# Mutating a nanobody against a ubiquitin-like protein

Our target is a ubiquitin-like protein, or possibly one domain of it: MITAKTSSGFEIELDENIFRKDTELTEAMVFLDTDASGKCLFTAINHLLGPEGKKRLYEHLRTPEGTVALDDLAKAFGELVSCIKDGKNSASSPT

Our starting nanobody, numbered sequentially like the target rather than by an antibody scheme, is: QVQLVESGGGLVQPGGSLRLSCAASGFELSDYWLYWVRQAPGKGPEWLSHMEPDDDDIKYTDSVKGRFTISRDNAKNTLYLQMNSLKPDDTAVYYCVAVDLENVFKSYWGQGTQVTVSS

Every structure and binding outcome here is a computer prediction, not a measurement.

## Gly101, Trp105 and Phe107

We begin in CDR3, with glycine in place of Leu101, tryptophan in place of Phe105 and phenylalanine in place of Ser107. On the target, Leu101 rests against Lys85, Phe105 sits among Leu32, Leu41 and Ala74, and Ser107 hydrogen-bonds to Asp33.

Modeling suggests that the binder loses affinity, so the starting design remains our reference, the best so far. The candidate cannot be placed reliably. Lost packing, crowding or a missing hydrogen bond could each contribute.

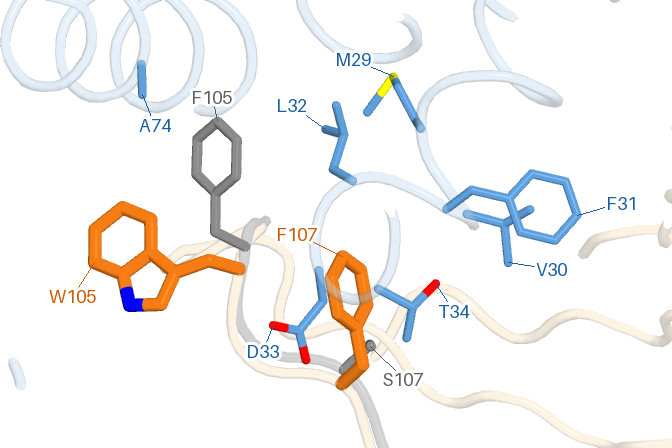
Trp105 and Phe107 overlaid on the reference pose near target Leu32, Asp33 and Ala74, with old side chains gray, new ones orange and target residues blue. In every panel, a dashed line is a polar contact in that particular model; the text follows the consensus of the predictions, so the two can differ.

## Tyr97

Next comes tyrosine in place of Val97, a CDR3 residue that touches the target's Val30.

This mutation leaves the nanobody a weaker binder in the prediction, and we discard it. No dependable pose emerges, perhaps because a large ring cannot fit where the compact valine sits.

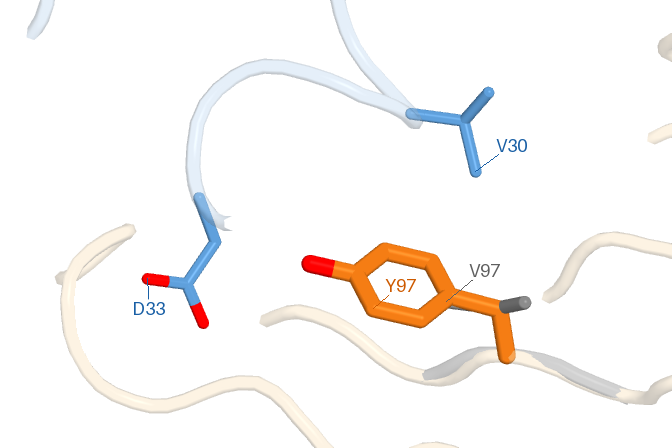
Tyrosine in place of Val97, overlaid on the reference pose beside target Val30 and Asp33.

## Gln52 and Met99

Now take glutamine in place of Glu52 in CDR2, and methionine in place of Val99 in CDR3. Glu52 only grazes the target's Phe19, and Val99 has no consistent partner.

Predicted binding improves, and this candidate becomes the reference. Gln52 merely brushes the target's Phe19 and Arg20, but Met99 reaches its Met29. The binder's Trp109 also picks up target Thr34, while Val104 loses target Val81. Methionine's longer hydrophobic chain may fill a gap, though we cannot separate the two mutations.

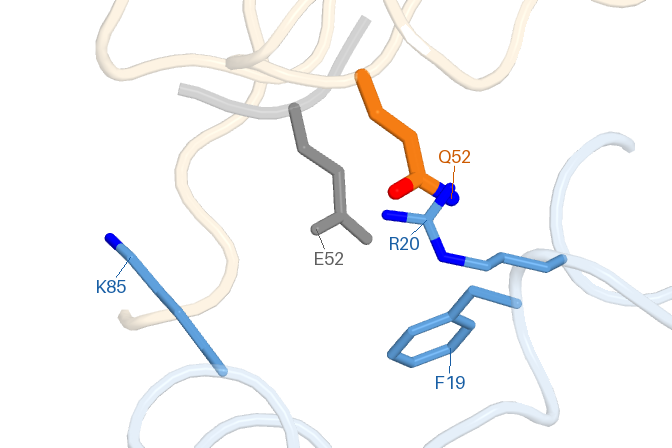
Glutamine in place of Glu52, with target Phe19, Arg20 and Lys85.

## Asp102

Here we have aspartate in place of Glu102, whose contact from CDR3 is a hydrogen bond to the target's Ser82.

Modeling suggests a gain in affinity, so Asp102 joins the reference. It keeps that bond and adds packing and a salt bridge with target Lys85. The shorter chain probably positions the charge better, enough to outweigh the like charge of target Asp86 nearby and the loss of a hydrogen bond from binder Ser107 to target Asp33.

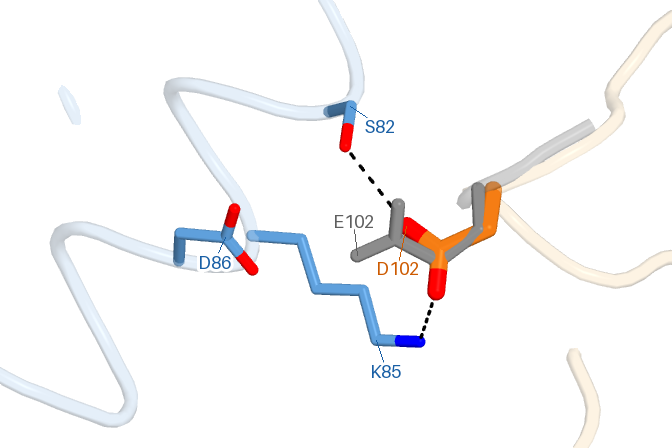
Aspartate in place of Glu102, with target Ser82, Lys85 and Asp86.

## Arg35 and Pro104

Consider arginine in place of Tyr35 in CDR1, with proline in place of Val104 in CDR3. Tyr35 hydrogen-bonds to the backbone of target Thr26 and leans on its Val30. Val104 meets the target's Leu32 and Phe77.

The pair leaves a much weaker predicted binder, with no trustworthy pose, and we keep neither. Arginine would bring charge to a hydrophobic contact, and proline could distort the loop; either might be responsible.

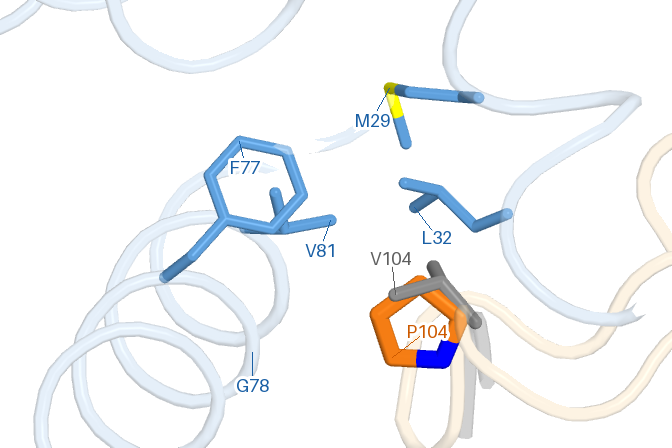
Proline in place of Val104, near target Leu32, Phe77 and Val81.

## Ser102 and Thr106

This candidate has serine in place of Asp102 and threonine in place of Lys106, both in CDR3. Asp102 engages the target's Ser82 and Lys85, whereas Lys106 just skims its Asp33.

Computed binding deteriorates, and the reference stands. Ser102 hardly reaches either partner, and Thr106 stays marginal, although binder Ser107 regains its bond to target Asp33. Losing the acid's hydrogen bond and salt bridge is the likelier cause, but the mutations come together.

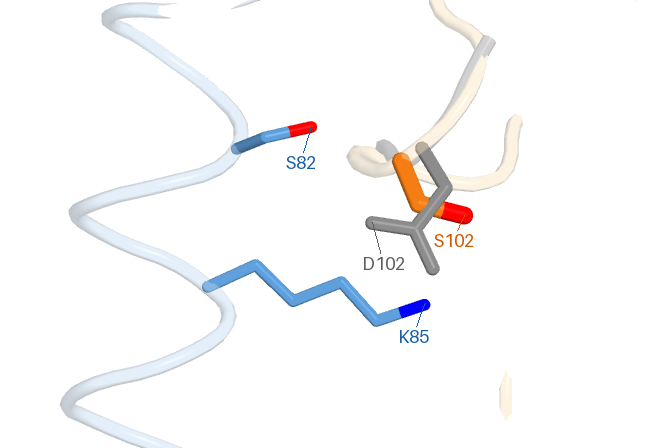
Serine in place of Asp102, beside target Ser82 and Lys85.

## Gly102 and Gly104

Staying in CDR3, we put glycine in place of both Asp102 and Val104. The aspartate binds the target's Ser82 and Lys85, and the valine covers its Leu32 and Phe77.

Modeling suggests a large loss of affinity, so we move on without them. The binder's position becomes uncertain. Two glycines remove polar and hydrophobic contacts at once, and may also loosen the loop.

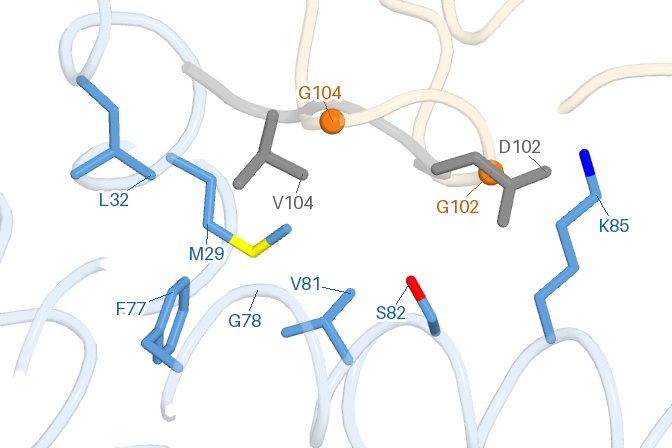
Glycine in place of Asp102 and Val104, with target Leu32, Phe77, Ser82 and Lys85.

## Asp33, Gly104 and Gln106

Now the binder carries aspartate in place of Trp33, glycine in place of Val104 and glutamine in place of Lys106. From CDR1, Trp33 lies against the target's Phe19 and Thr26. Val104 contacts target Leu32 and Phe77, and Lys106 brushes target Asp33.

These mutations leave a far weaker binder by prediction, and all are dropped. There is no reliable complex to inspect, but stripping away two hydrophobic contacts is a plausible explanation.

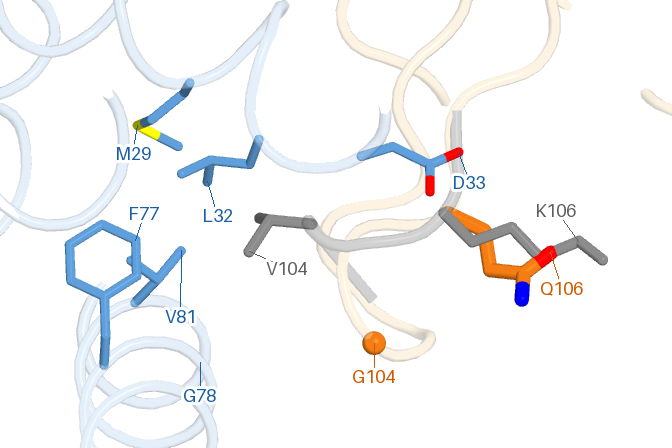
Gly104 and Gln106 overlaid on the reference pose, near target Leu32, Asp33 and Phe77.

## Gly100, Val102 and Leu105

In CDR3, we try glycine in place of Asp100, valine in place of Asp102 and leucine in place of Phe105. Both aspartates form salt bridges with target Lys85, and Asp102 also bonds to its Ser82. Phe105 nestles among the target's Leu32, Leu41, Ala74 and Phe77.

Predicted binding deteriorates sharply, and the reference is unchanged. The model cannot settle on a pose. Both charged partners of that lysine are gone, and leucine may underfill the ring's space, so no single mutation takes the blame.

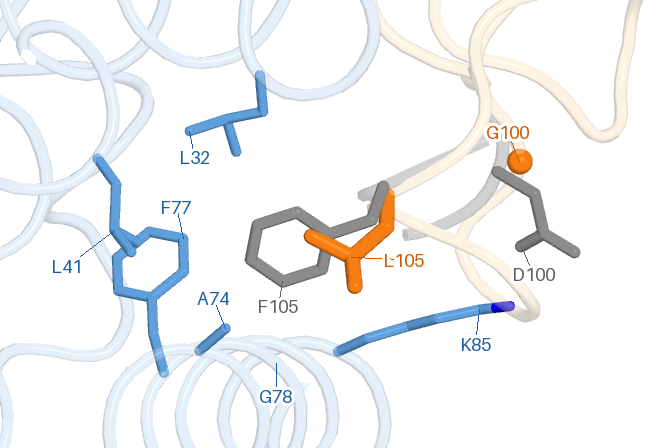
Leu105 and Gly100 overlaid on the reference pose, with target Leu32, Leu41, Phe77 and Lys85.

## Phe35 and Asn107

Next is phenylalanine in place of Tyr35, with asparagine in place of Ser107. Tyr35 touches target Val30 and bonds to the backbone of target Thr26. Ser107 uses its own backbone to bond to target Asp33.

Modeling suggests that the binder gains affinity, and both mutations enter the reference. Phe35 keeps the packing but loses the hydrogen bond. Asn107 retains the backbone bond, presses against target Asp33 and adds a bond to the backbone of target Val30. Binder Trp109 now bonds to that aspartate too. This richer network may explain the gain, though asparagine is not tested alone.

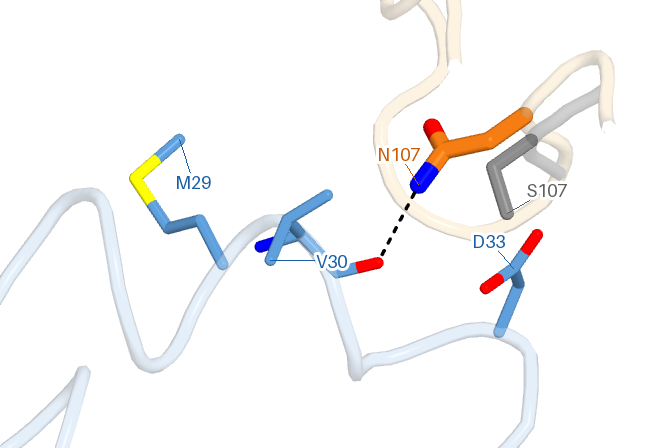
Asparagine in place of Ser107, with target Met29, Val30 and Asp33.

## Glu100 and Phe101

What about glutamate in place of Asp100 and phenylalanine in place of Leu101? In CDR3, the aspartate pairs with target Lys85, while the leucine contacts the target's Phe19, Val81 and Lys85.

The pair leaves a much weaker binder in the model, and we set it aside. Glu100 finds no lasting partner, Phe101 lies against target Lys88 instead, and binder Asp102 loses its bond to target Ser82. Both substitutions look conservative, yet their added size may push this stretch out of alignment.

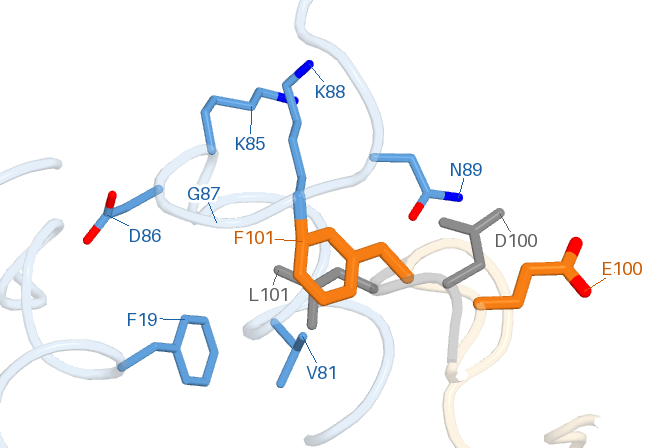
Phe101 and Glu100, with target Phe19, Val81, Lys85 and Lys88.

## Ser59

We turn to CDR2, with serine in place of Lys59. In the current reference, this lysine only lightly touches the target's Arg20 and Thr23.

Computed binding deteriorates greatly, so lysine stays. Ser59 just brushes target Thr23, and binder Phe35 gains contact with target Thr26. These small changes do not explain so large a loss.

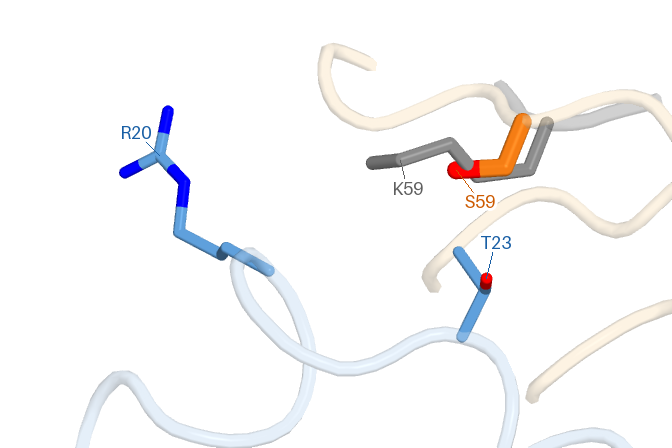
Serine in place of Lys59, beside target Arg20 and Thr23.

## Gly30, Tyr35 and Glu54

This candidate combines glycine in place of Ser30 and tyrosine in place of Phe35 in CDR1 with glutamate in place of Asp54 in CDR2. Ser30 has no regular contact, Phe35 rests on target Val30, and Asp54 grazes target Arg20.

Modeling suggests higher affinity, and all three are carried forward. Tyr35 recovers its bond to the backbone of target Thr26. Glu54 hydrogen-bonds to target Asn89, which Gly30 skims. The binder's His50 also bonds to target Thr26, and its Lys59 to the backbone of target Phe19. The added hydrogen bonds probably help, but we cannot divide the credit.

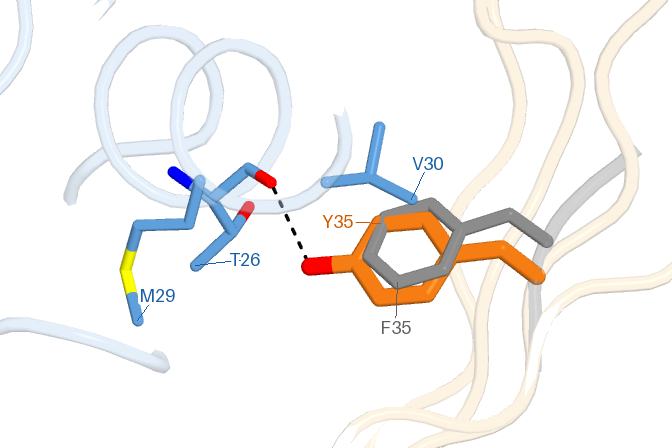
Tyrosine in place of Phe35, with target Thr26, Met29 and Val30.

## His35

Now we put histidine in place of Tyr35, which holds the target's Thr26 backbone and Val30.

The mutation leaves a far weaker predicted binder, so tyrosine is retained. His35 still touches target Val30 but misses the backbone bond. Bonds from binder Asp31 to target Asn89 and binder Lys59 to target Phe19 also disappear. Since phenylalanine is tolerated here without a hydroxyl, histidine's smaller, more polar ring may be part of the problem.

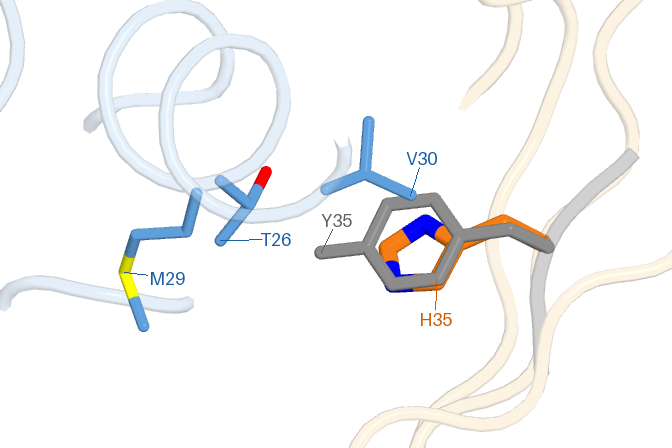
Histidine in place of Tyr35, with target Thr26, Met29 and Val30.

## Lys53 and Asn105

Take lysine in place of Pro53 in CDR2, and asparagine in place of Phe105 in CDR3. The proline sits against target Gly87, and the phenylalanine among the target's Leu32, Leu41 and Ala74.

Predicted binding deteriorates severely, and neither is kept. Lys53 scarcely reaches the target's Lys88 and Asn89. Asn105 trades hydrophobic packing for a bond to the backbone of target Ala74, probably a poor exchange. The proline's removal may matter too, as binder Asp31 loses target Asn89 and binder Trp33 loses packing on target Gly87.

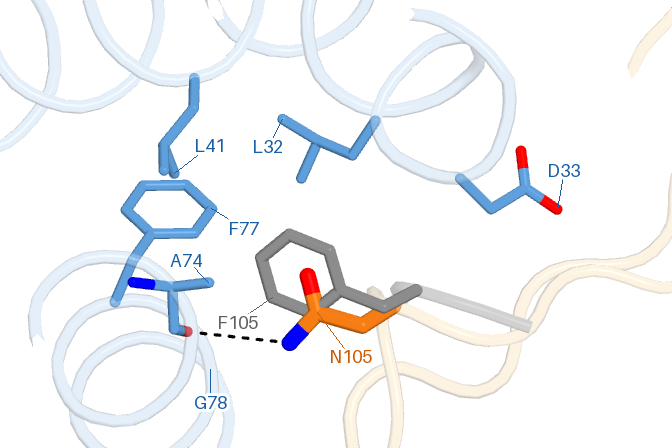
Asparagine in place of Phe105, with target Leu32, Leu41, Ala74 and Phe77.

## Glu102 and Gly104

Here is glutamate in place of Asp102, with glycine in place of Val104. In this reference, Asp102 bonds to target Ser82 and forms its salt bridge with target Lys88. Val104 touches target Leu32.

Modeling suggests that the binder loses much of its affinity, and the reference holds. The pose shifts: Glu102 lies against target Asn89, and Gly104 has no stable contact. The binder's Gln52, Met99 and Leu101 gain contacts, but its Asp31, Trp33 and Tyr35 all lose hydrogen bonds. A longer acid and a missing hydrophobic side chain may together unseat CDR3.

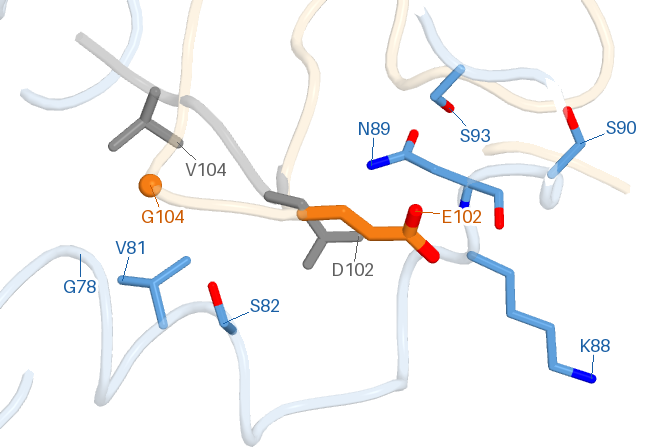
Glu102 and Gly104, with target Val81, Ser82, Lys88 and Asn89.

## The resulting design

The best design is the candidate that introduces Gly30 and Glu54 and restores Tyr35: QVQLVESGGGLVQPGGSLRLSCAASGFELGDYWLYWVRQAPGKGPEWLSHMQPEDDDIKYTDSVKGRFTISRDNAKNTLYLQMNSLKPDDTAVYYCVAMDLDNVFKNYWGQGTQVTVSS

It also carries Gln52, Met99, Asp102 and Asn107. Its modeled interface is confident, and it is predicted to bind far better than the starting nanobody.

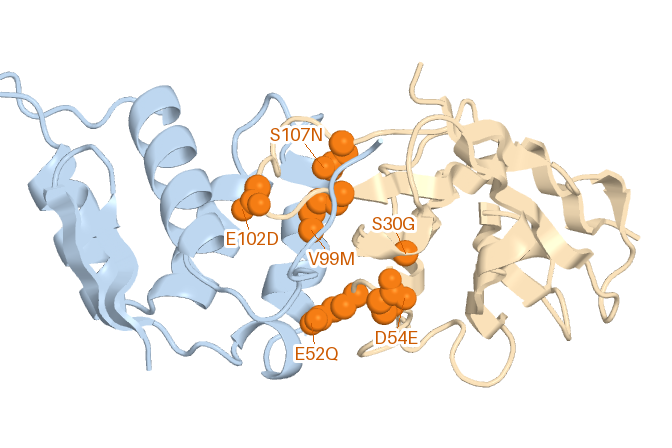
The final complex, with the target pale blue, the binder pale orange and side chains that differ from the start as orange spheres.

## What this target wants

The predictions favor hydrophobic cover for the target's Met29 through Leu32. The binder supplies it with compact Val97, longer Met99, Val104 and Phe105, together with framework Val37, Pro45, Trp47 and Trp109. Binder Trp33 and Leu101 cover target Phe19. Position 35 favors tyrosine, with phenylalanine tolerated.

Around that core, the predictions favor well-placed polar groups on the binder: a short acid at 102 for target Ser82 and a neighboring lysine, Asn107 for target Val30 and Asp33, Asp31 and Glu54 for target Asn89, and Asp56 and Lys59 around target Arg20.

Single mutations argue against tyrosine at binder position 97, histidine at 35 and serine at 59. Combined mutations caution, less directly, against glycine or proline at 104, replacing Trp33 or Phe105, and enlarging residues 100 and 101.